# Side-chain changes in a minibinder against a Bacteroidota methyltransferase domain protein

The target is a methyltransferase type 11 domain-containing protein from Bacteroidota: MQLSEAIQFIQCDILQHAPVSKWADLGCGSGLFSMALAHYLPEGSTIYAVDHKPATRIPGHGIEIFELDFVFDPFPFGAVDGILMANSLHYVKDKPAFLQKLKRYCSTLLVIEYDIEKPVPTWVPYPVSYSKLTTCFPDKQIKKLRERPSAYGQGNMYAALISS

We start from this 63-residue minibinder: GRFQFYDKEEKIKAMKEAEDFLKENKDKMSREEIYEYIKEKLEKVFRRKSDAKAIAEWILDNL

Structure prediction before any mutation:
Amino acid sequence: MQLSEAIQFIQCDILQHAPVSKWADLGCGSGLFSMALAHYLPEGSTIYAVDHKPATRIPGHGIEIFELDFVFDPFPFGAVDGILMANSLHYVKDKPAFLQKLKRYCSTLLVIEYDIEKPVPTWVPYPVSYSKLTTCFPDKQIKKLRERPSAYGQGNMYAALISS
Amino acid sequence: GRFQFYDKEEKIKAMKEAEDFLKENKDKMSREEIYEYIKEKLEKVFRRKSDAKAIAEWILDNL
Repeated sequence: MQLSEAIQFIQCDILQHAPVSKWADLGCGSGLFSMALAHYLPEGSTIYAVDHKPATRIPGHGIEIFELDFVFDPFPFGAVDGILMANSLHYVKDKPAFLQKLKRYCSTLLVIEYDIEKPVPTWVPYPVSYSKLTTCFPDKQIKKLRERPSAYGQGNMYAALISS
Repeated sequence: GRFQFYDKEEKIKAMKEAEDFLKENKDKMSREEIYEYIKEKLEKVFRRKSDAKAIAEWILDNL
């Protein structure tokens, strides 16, 4: 996915009108979606880019990189205004326990995932279809922002906003 | 004034043009030639030249 495409894929009113704020990118990888967040967030904002093997540098003001396991490790930061998870929630086996952990940090979640039901071993071990995502947050507002074809040619990817 | 307006939509457009240029010319031009083109394109829409340079390098390394 190109950087220009990632920016457009997560576009929503919360990001378009965001004040100076703090976000975490859990499973940041090369920093693609950390950079996409940085496009929307005003100067003075912070992005905590978290991965078990993160890029050593990610372009953008206020990006702080953390090498840790976001499932099992404590976060070295406090509460945030939003959490983004791009292609990273599907690695979490015990989603209820993990989502309970995240509640201590914020109530806004931006999810990018494959809209599939069947596991693909090693690649998508614990899929999060959009339907399954809605069952994880029965008391929250969930909005599908966008869909796009998967790079593997089967099914779609979606971007969804979970908020209060 | 003579200040460039750093519109978010103009940034997206410049990034797309830079990414398309890389895709189209990866086999025809050197990395350094592509970098200079992309960097100059992005410098027109980013307030800080250092931001444009960093994004150009990221595009070359990851796309």

The site runs from the target's Gln2, Leu3, Ser4 and Ile7, across Met35, His39 and Tyr40, to loops carrying Glu43, Pro59 and His61. The binder meets it with helix 1, helix 3 and a loop bearing Arg48.

Every structure and every effect on binding here is computed, not measured. Mutations are always in the binder, and each variant is built on, and compared with, the best design so far.

## D7I/K8Q/R48Y

With D7I/K8Q/R48Y, predicted affinity decreases sharply, and no reliable pose emerges. The binder's Asp7 has no lasting contact to lose, but Lys8 lies against the target's His39 and Tyr40, and Arg48 forms a salt bridge with the target's Glu43. We cannot separate the effects, and we keep the starting design.

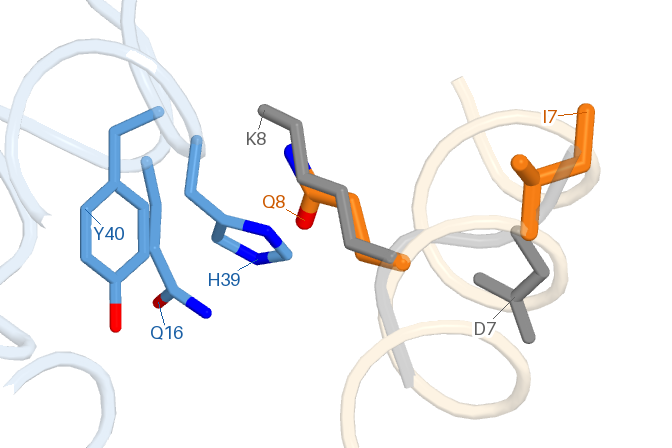
K8Q and D7I near the target's Gln16, His39 and Tyr40, with old side chains gray, new ones orange and target residues blue. Here and below, any dashes link polar atoms that lie close in one sampled model; the text counts only contacts that most of the models share.

## K11D/M15E/K16L/W58R

K11D/M15E/K16L/W58R is predicted to be strongly deleterious, with no dependable binding mode. The binder's lysines only graze the target. Its Met15, however, covers the target's Leu3 and Ile7, while Trp58 covers Leu32, Met35 and Pro59. Putting charges against these nonpolar surfaces is a plausible cause.

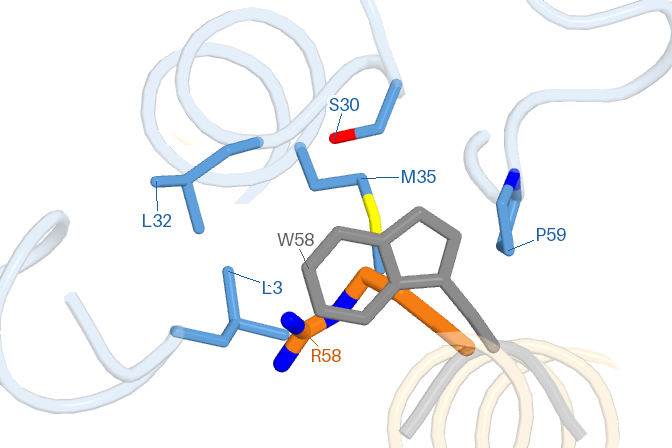
W58R laid onto the earlier pose, beside the target's Leu32, Met35 and Pro59.

## I12V/E19R/R48K/A54L

Predicted affinity is much lower for I12V/E19R/R48K/A54L, and the placement is uncertain. Valine shortens a side chain resting on the target's Ile7, Gln8 and His39, lysine alters the partner of Glu43, and leucine adds bulk beside Pro59. The binder's Glu19 hydrogen-bonds to the backbone of the target's Leu3 and Ser4. Exposed NH groups at the start of a helix welcome a carboxylate, a role arginine cannot fill.

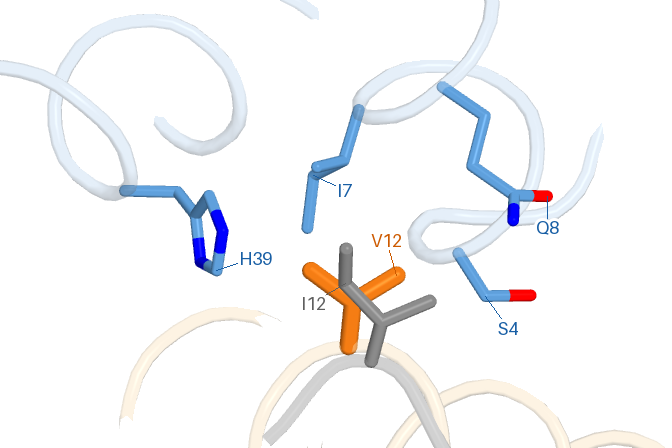
I12V laid onto the earlier pose, near the target's Ile7, Gln8 and His39.

## K8R/E19D/D20M/I55L

K8R/E19D/D20M/I55L is predicted to be very damaging and gives no trustworthy pose. Aspartate keeps the charge at binder position 19 but may fall short of the target's backbone. Side chains facing the target's Tyr40, Gln2 and Met35 also change, so reach is only one possible explanation.

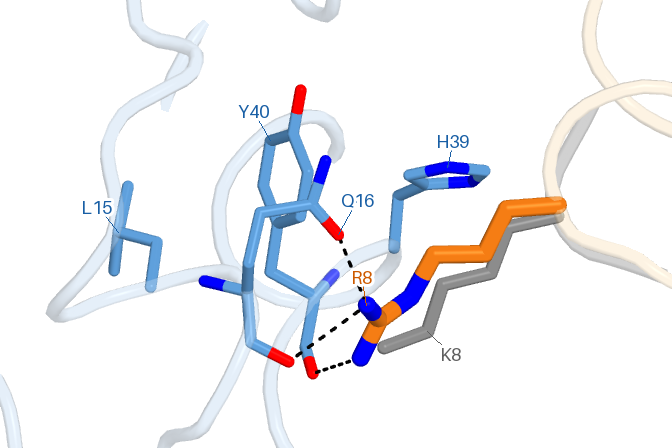
K8R beside the target's Leu15, Gln16, His39 and Tyr40.

## K8N/E19Q/I55F

For K8N/E19Q/I55F, predicted affinity falls steeply, and the complex is poorly defined. Glutamine keeps the length of the binder's Glu19 but drops its charge. Asparagine may not reach the target's Tyr40, and phenylalanine may crowd its Met35.

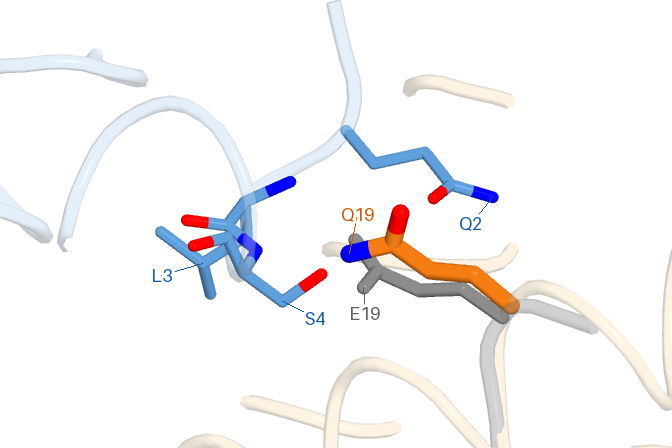
E19Q laid onto the earlier pose, by the target's Gln2, Leu3 and Ser4.

## Q4R/K8Q/I12L

With Q4R/K8Q/I12L, predicted affinity increases greatly. The binder's Gln4 has no persistent partner, whereas Arg4 hydrogen-bonds to the backbone of the target's Gln16, Ala18 and Tyr40 and lies against His17 and Pro42. Arginine's long, branched set of donors is well suited to gathering backbone carbonyls.

The binder's Gln8 retains the lysine's contacts and adds a hydrogen bond from its own backbone to the target's His39. Leu12 trades His39 for Ser4 while staying on the target's Ile7 and Gln8. The binder's Asp51 loses its bond to the target's His61.

Arg4 is the most visible gain, though no mutation is isolated. We carry all three forward as the best design so far.

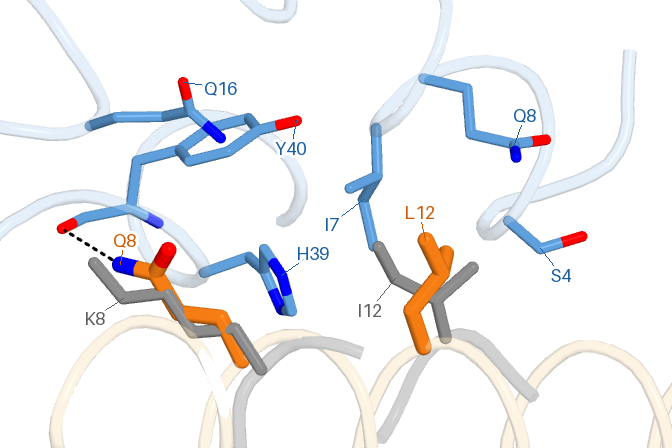
I12L and K8Q with the target's Ser4, Ile7, Gln8, Gln16, His39 and Tyr40.

## K16F/E19F/R47K/I55H

K16F/E19F/R47K/I55H is predicted to be highly deleterious, leaving no credible pose. Phenylalanine cannot make the hydrogen bonds of the binder's Glu19, and another ring arrives beside the target's Ser4. Histidine also brings polarity to the target's Met35, and lysine replaces an arginine paired with its Glu43.

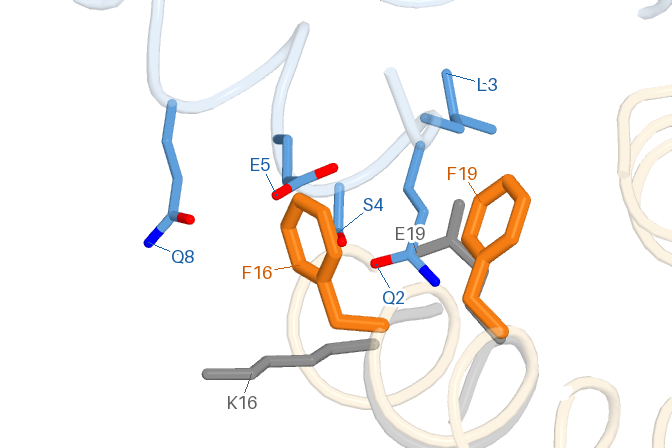
E19F and K16F laid onto the earlier pose, near the target's Gln2, Leu3 and Ser4.

## R4Y/Q8D/L12E/D61E

Predicted affinity drops heavily with R4Y/Q8D/L12E/D61E. The binder moves to a different pose: Tyr4 brushes the target's His52 and Tyr91, Asp8 bonds to Asn87, and Glu12 bonds to Tyr114. Binder position 61 stays out of contact. Removing the arginine and adding acids along helix 1 probably spoils the original fit.

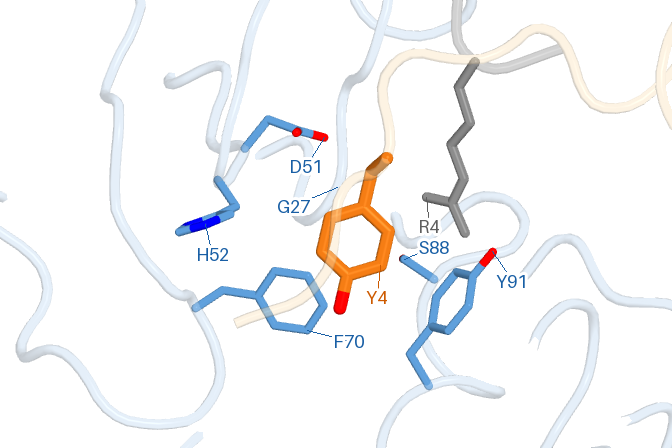
R4Y near the target's Asp51, His52 and Tyr91, with the old binder laid onto the new pose.

## F5E/M15I/K16I/A54G

F5E/M15I/K16I/A54G is predicted to be advantageous. Where the binder's Phe5 only skims the target's Gln16, Glu5 rests against His17 and hydrogen-bonds to it, a natural pairing of carboxylate and imidazole. Ile15 contacts the target's Leu3 and Ser4 in place of Leu3 and Ile7. Ile16 remains marginal, and Gly54 loosens the contact with the target's Pro59.

Elsewhere, the binder's Gln8 gains a bond to the target's Gln16 backbone, and its Glu19 and Lys23 gain bonds to Gln2. These additions may outweigh lost packing, including binder Ile55 against target Met35. All four mutations join the best design so far.

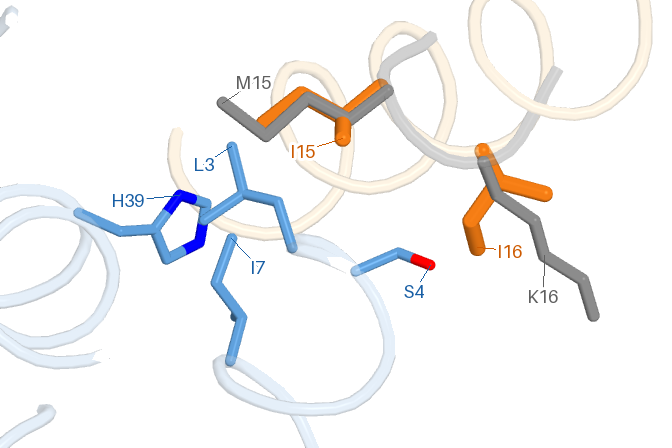
M15I and K16I beside the target's Leu3, Ser4, Ile7 and His39.

## E24K/F46Y/R48Y

E24K/F46Y/R48Y is predicted to be neutral, and we do not adopt it. Binder position 24 remains off the interface, and Tyr46 just reaches the target's His39. Tyr48 stays against the target's Glu43 and His61, replacing the salt bridge with a hydrogen bond. A positive charge here thus seems dispensable in this background.

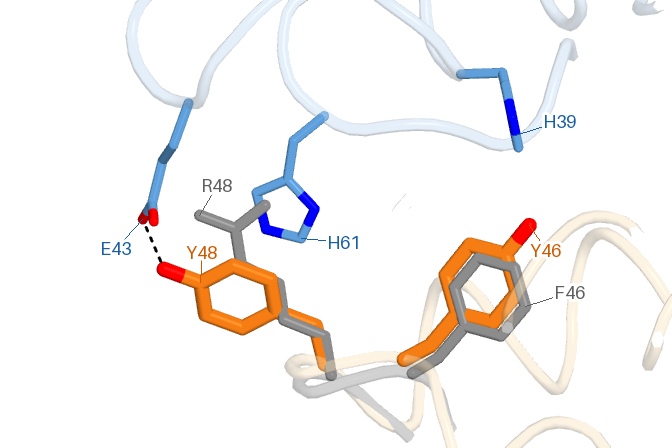
R48Y and F46Y with the target's His39, Glu43 and His61.

## I38A/R47K/E57Q

I38A/R47K/E57Q is predicted to be tolerated, with no real gain, so the best design so far stands. Binder position 38 contacts no target residue before or after. Salt bridges disappear between the binder's Arg47 and the target's Glu43, and between the binder's Glu57 and the target's Arg57. They may contribute little, or new packing of the binder's Ile55 against the target's Met35 and Pro59 may compensate.

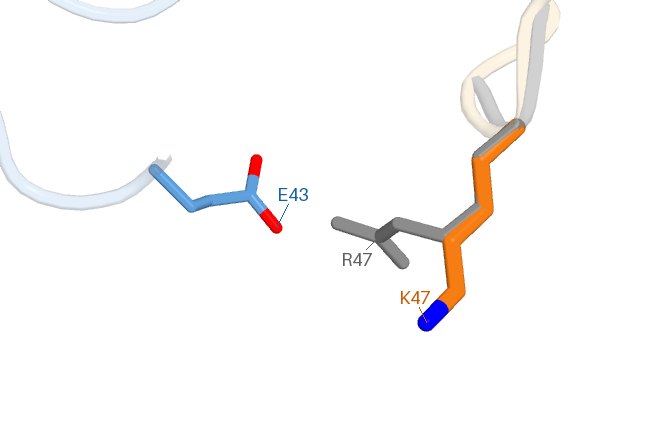
R47K near the target's Glu43.

## E5K/E19S/E57D

Predicted affinity is far lower with E5K/E19S/E57D. The binder's Ser19 only brushes the target's Gln2, giving up the glutamate's hydrogen bonds to Gln2, Leu3 and Ser4. Lys5 leaves the target's His17, and Asp57 misses its Arg57. Since that salt bridge was just lost without evident cost, the helix 1 mutations are likelier causes.

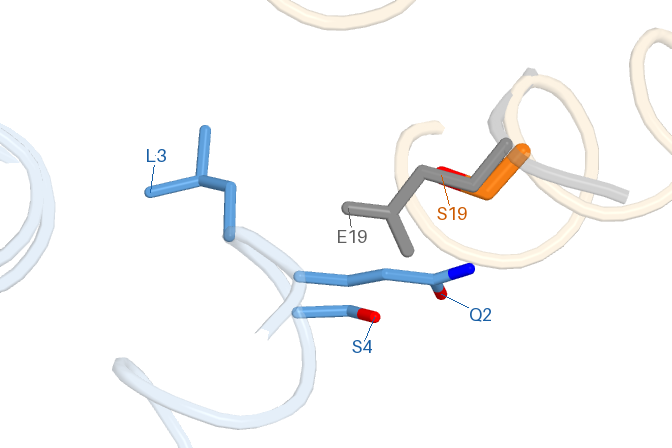
E19S beside the target's Gln2, Leu3 and Ser4.

## R4Q/K11T/L12M/R48E

R4Q/K11T/L12M/R48E is predicted to be severely damaging. The binder's Gln4 preserves most of the arginine's backbone bonds but loses the one to the target's Leu15, along with packing against Ala18 and Pro42. Met12 keeps the leucine's partners, and Thr11 gains a bond to the target's His39. Glu48 now places a negative charge next to the target's Glu43, and repulsion probably contributes.

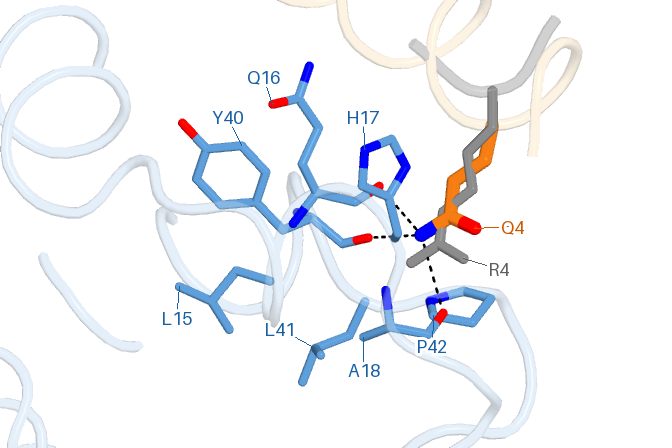
R4Q among the target's Leu15, Gln16, His17, Ala18, Tyr40 and Pro42.

## K11Y/R47N/D51H

Predicted affinity decreases with K11Y/R47N/D51H. Like the residues they replace, the binder's Tyr11 and His51 sit at the margin, near the target's His39 and Gly60 respectively. Asn47 loses the salt bridge to the target's Glu43, but so did lysine in a tolerated variant. The contacts do not clearly explain this result.

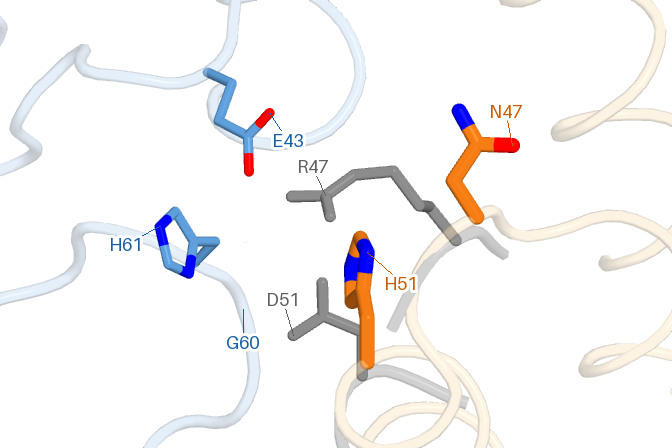
D51H and R47N near the target's Glu43, Gly60 and His61.

## I15V/R48E/N62M

I15V/R48E/N62M lowers predicted affinity substantially. The binder's Val15 still meets the target's Leu3 and Ser4, while Met62 gives up only a faint contact with Ser30. Glu48 again faces the target's Glu43. Both variants with this acid fare poorly, which supports repulsion as a cause without isolating it.

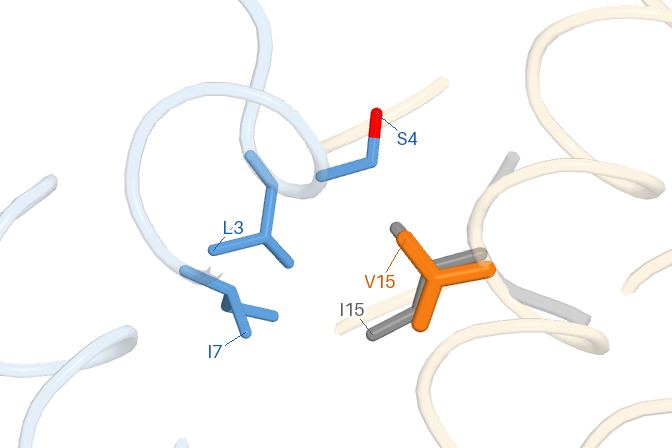
I15V beside the target's Leu3, Ser4 and Ile7.

## E5S/L12F/N62T

E5S/L12F/N62T is predicted to be deleterious. The binder's Ser5 no longer engages the target's His17, and Thr62 is out of contact. Phe12 keeps the leucine's partners, but its bulk may shift helix 1: the binder's Arg4 loses its bond to the target's Tyr40, and Glu19 its bond to Gln2.

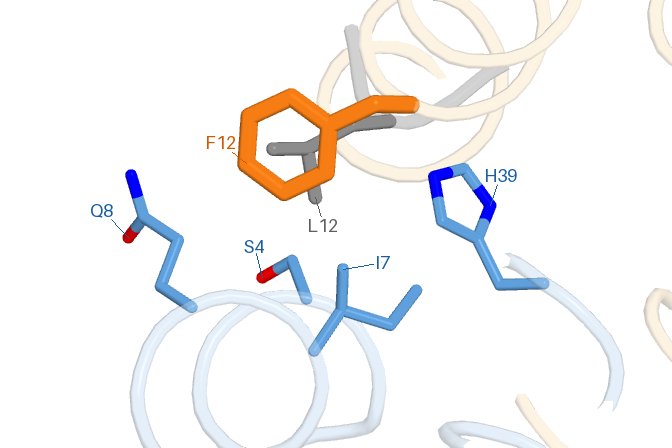
L12F with the target's Ser4, Ile7, Gln8 and His39.

## K11S/L12N/I16N/E19Q

Under K11S/L12N/I16N/E19Q, predicted affinity decreases markedly, and no pose can be trusted. Binder positions 11 and 16 are peripheral, but asparagine at 12 offers a polar group where leucine covered the target's Ile7. Glutamine also removes the charge facing the start of that target helix.

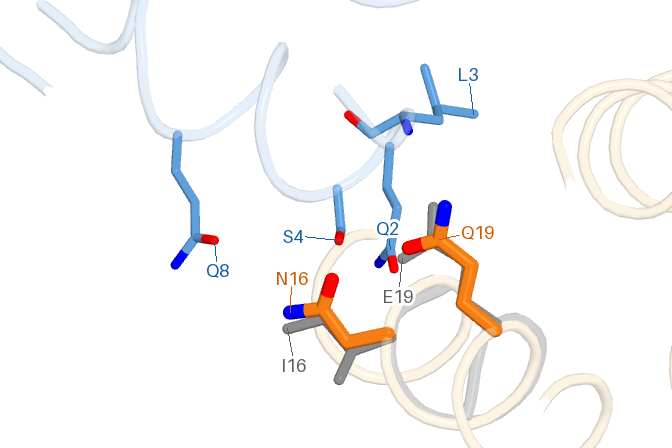
E19Q and I16N laid onto the earlier pose, near the target's Gln2, Leu3, Ser4 and Gln8.

## E5D/L12A/E57D

Predicted affinity is lower for E5D/L12A/E57D. Each side chain gets shorter. The binder's Asp5 still bonds to the target's His17 but no longer lies against it, Ala12 withdraws from the target's Ser4, Ile7 and Gln8, and Asp57 misses its Arg57. Reduced packing along helix 1 is a reasonable explanation.

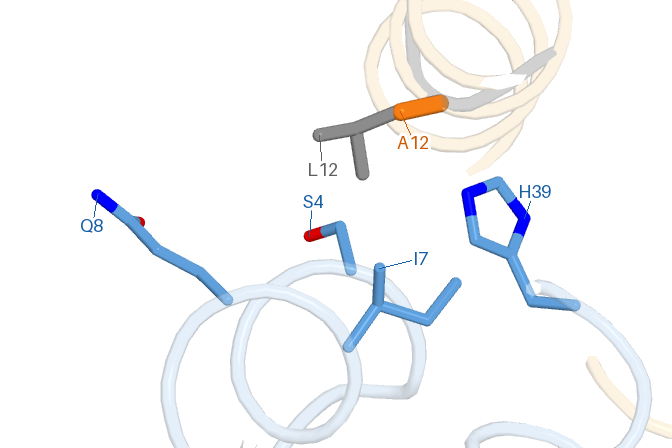
L12A near the target's Ser4, Ile7, Gln8 and His39.

## What this target wants from a binder

The best design overall combines Q4R/K8Q/I12L with F5E/M15I/K16I/A54G: GRFREYDQEEKLKAIIEAEDFLKENKDKMSREEIYEYIKEKLEKVFRRKSDAKGIAEWILDNL

Its predicted affinity is far higher than the starting design's, and its interface is modelled with confidence.

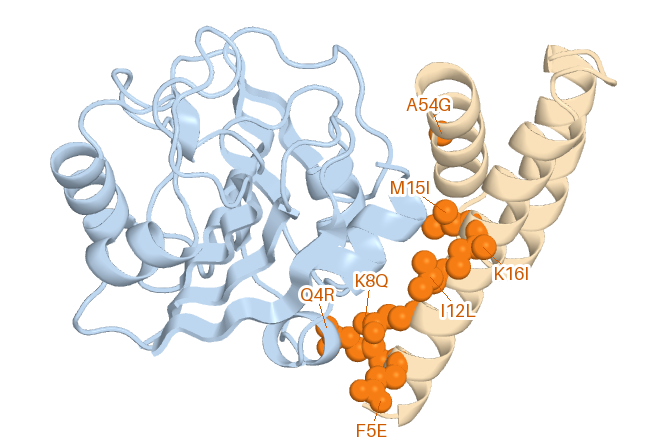
The final complex, target pale blue and binder pale orange, with side chains that differ from the start as orange spheres.

The predictions favor a binder whose helix 1 hydrogen-bonds to the target's exposed backbone. Arg4 gathers the backbone of the target's Leu15, Gln16, Ala18 and Tyr40, with the binder's Gln8 bonding alongside and its Glu5 meeting the target's His17. Farther along, the binder's Glu19 caps the target helix at Leu3 and Ser4. Every variant replacing that glutamate is predicted to be much weaker, although each carries other mutations.

Between these polar anchors, the predictions favor medium-sized nonpolar side chains, the binder's Leu12 and Ile15, over the target's Leu3, Ser4 and Ile7. On helix 3, they favor keeping Trp58 against the target's Leu32, Met35 and Pro59. Binder position 48 can accommodate arginine or tyrosine beside the target's Glu43, while the salt bridges from positions 47 and 57 appear less important.

They disfavor an acid at binder position 48, charges on the nonpolar contacts, and shorter side chains at 5, 12 and 19. Because mutations always come in groups, each of these preferences remains an inference.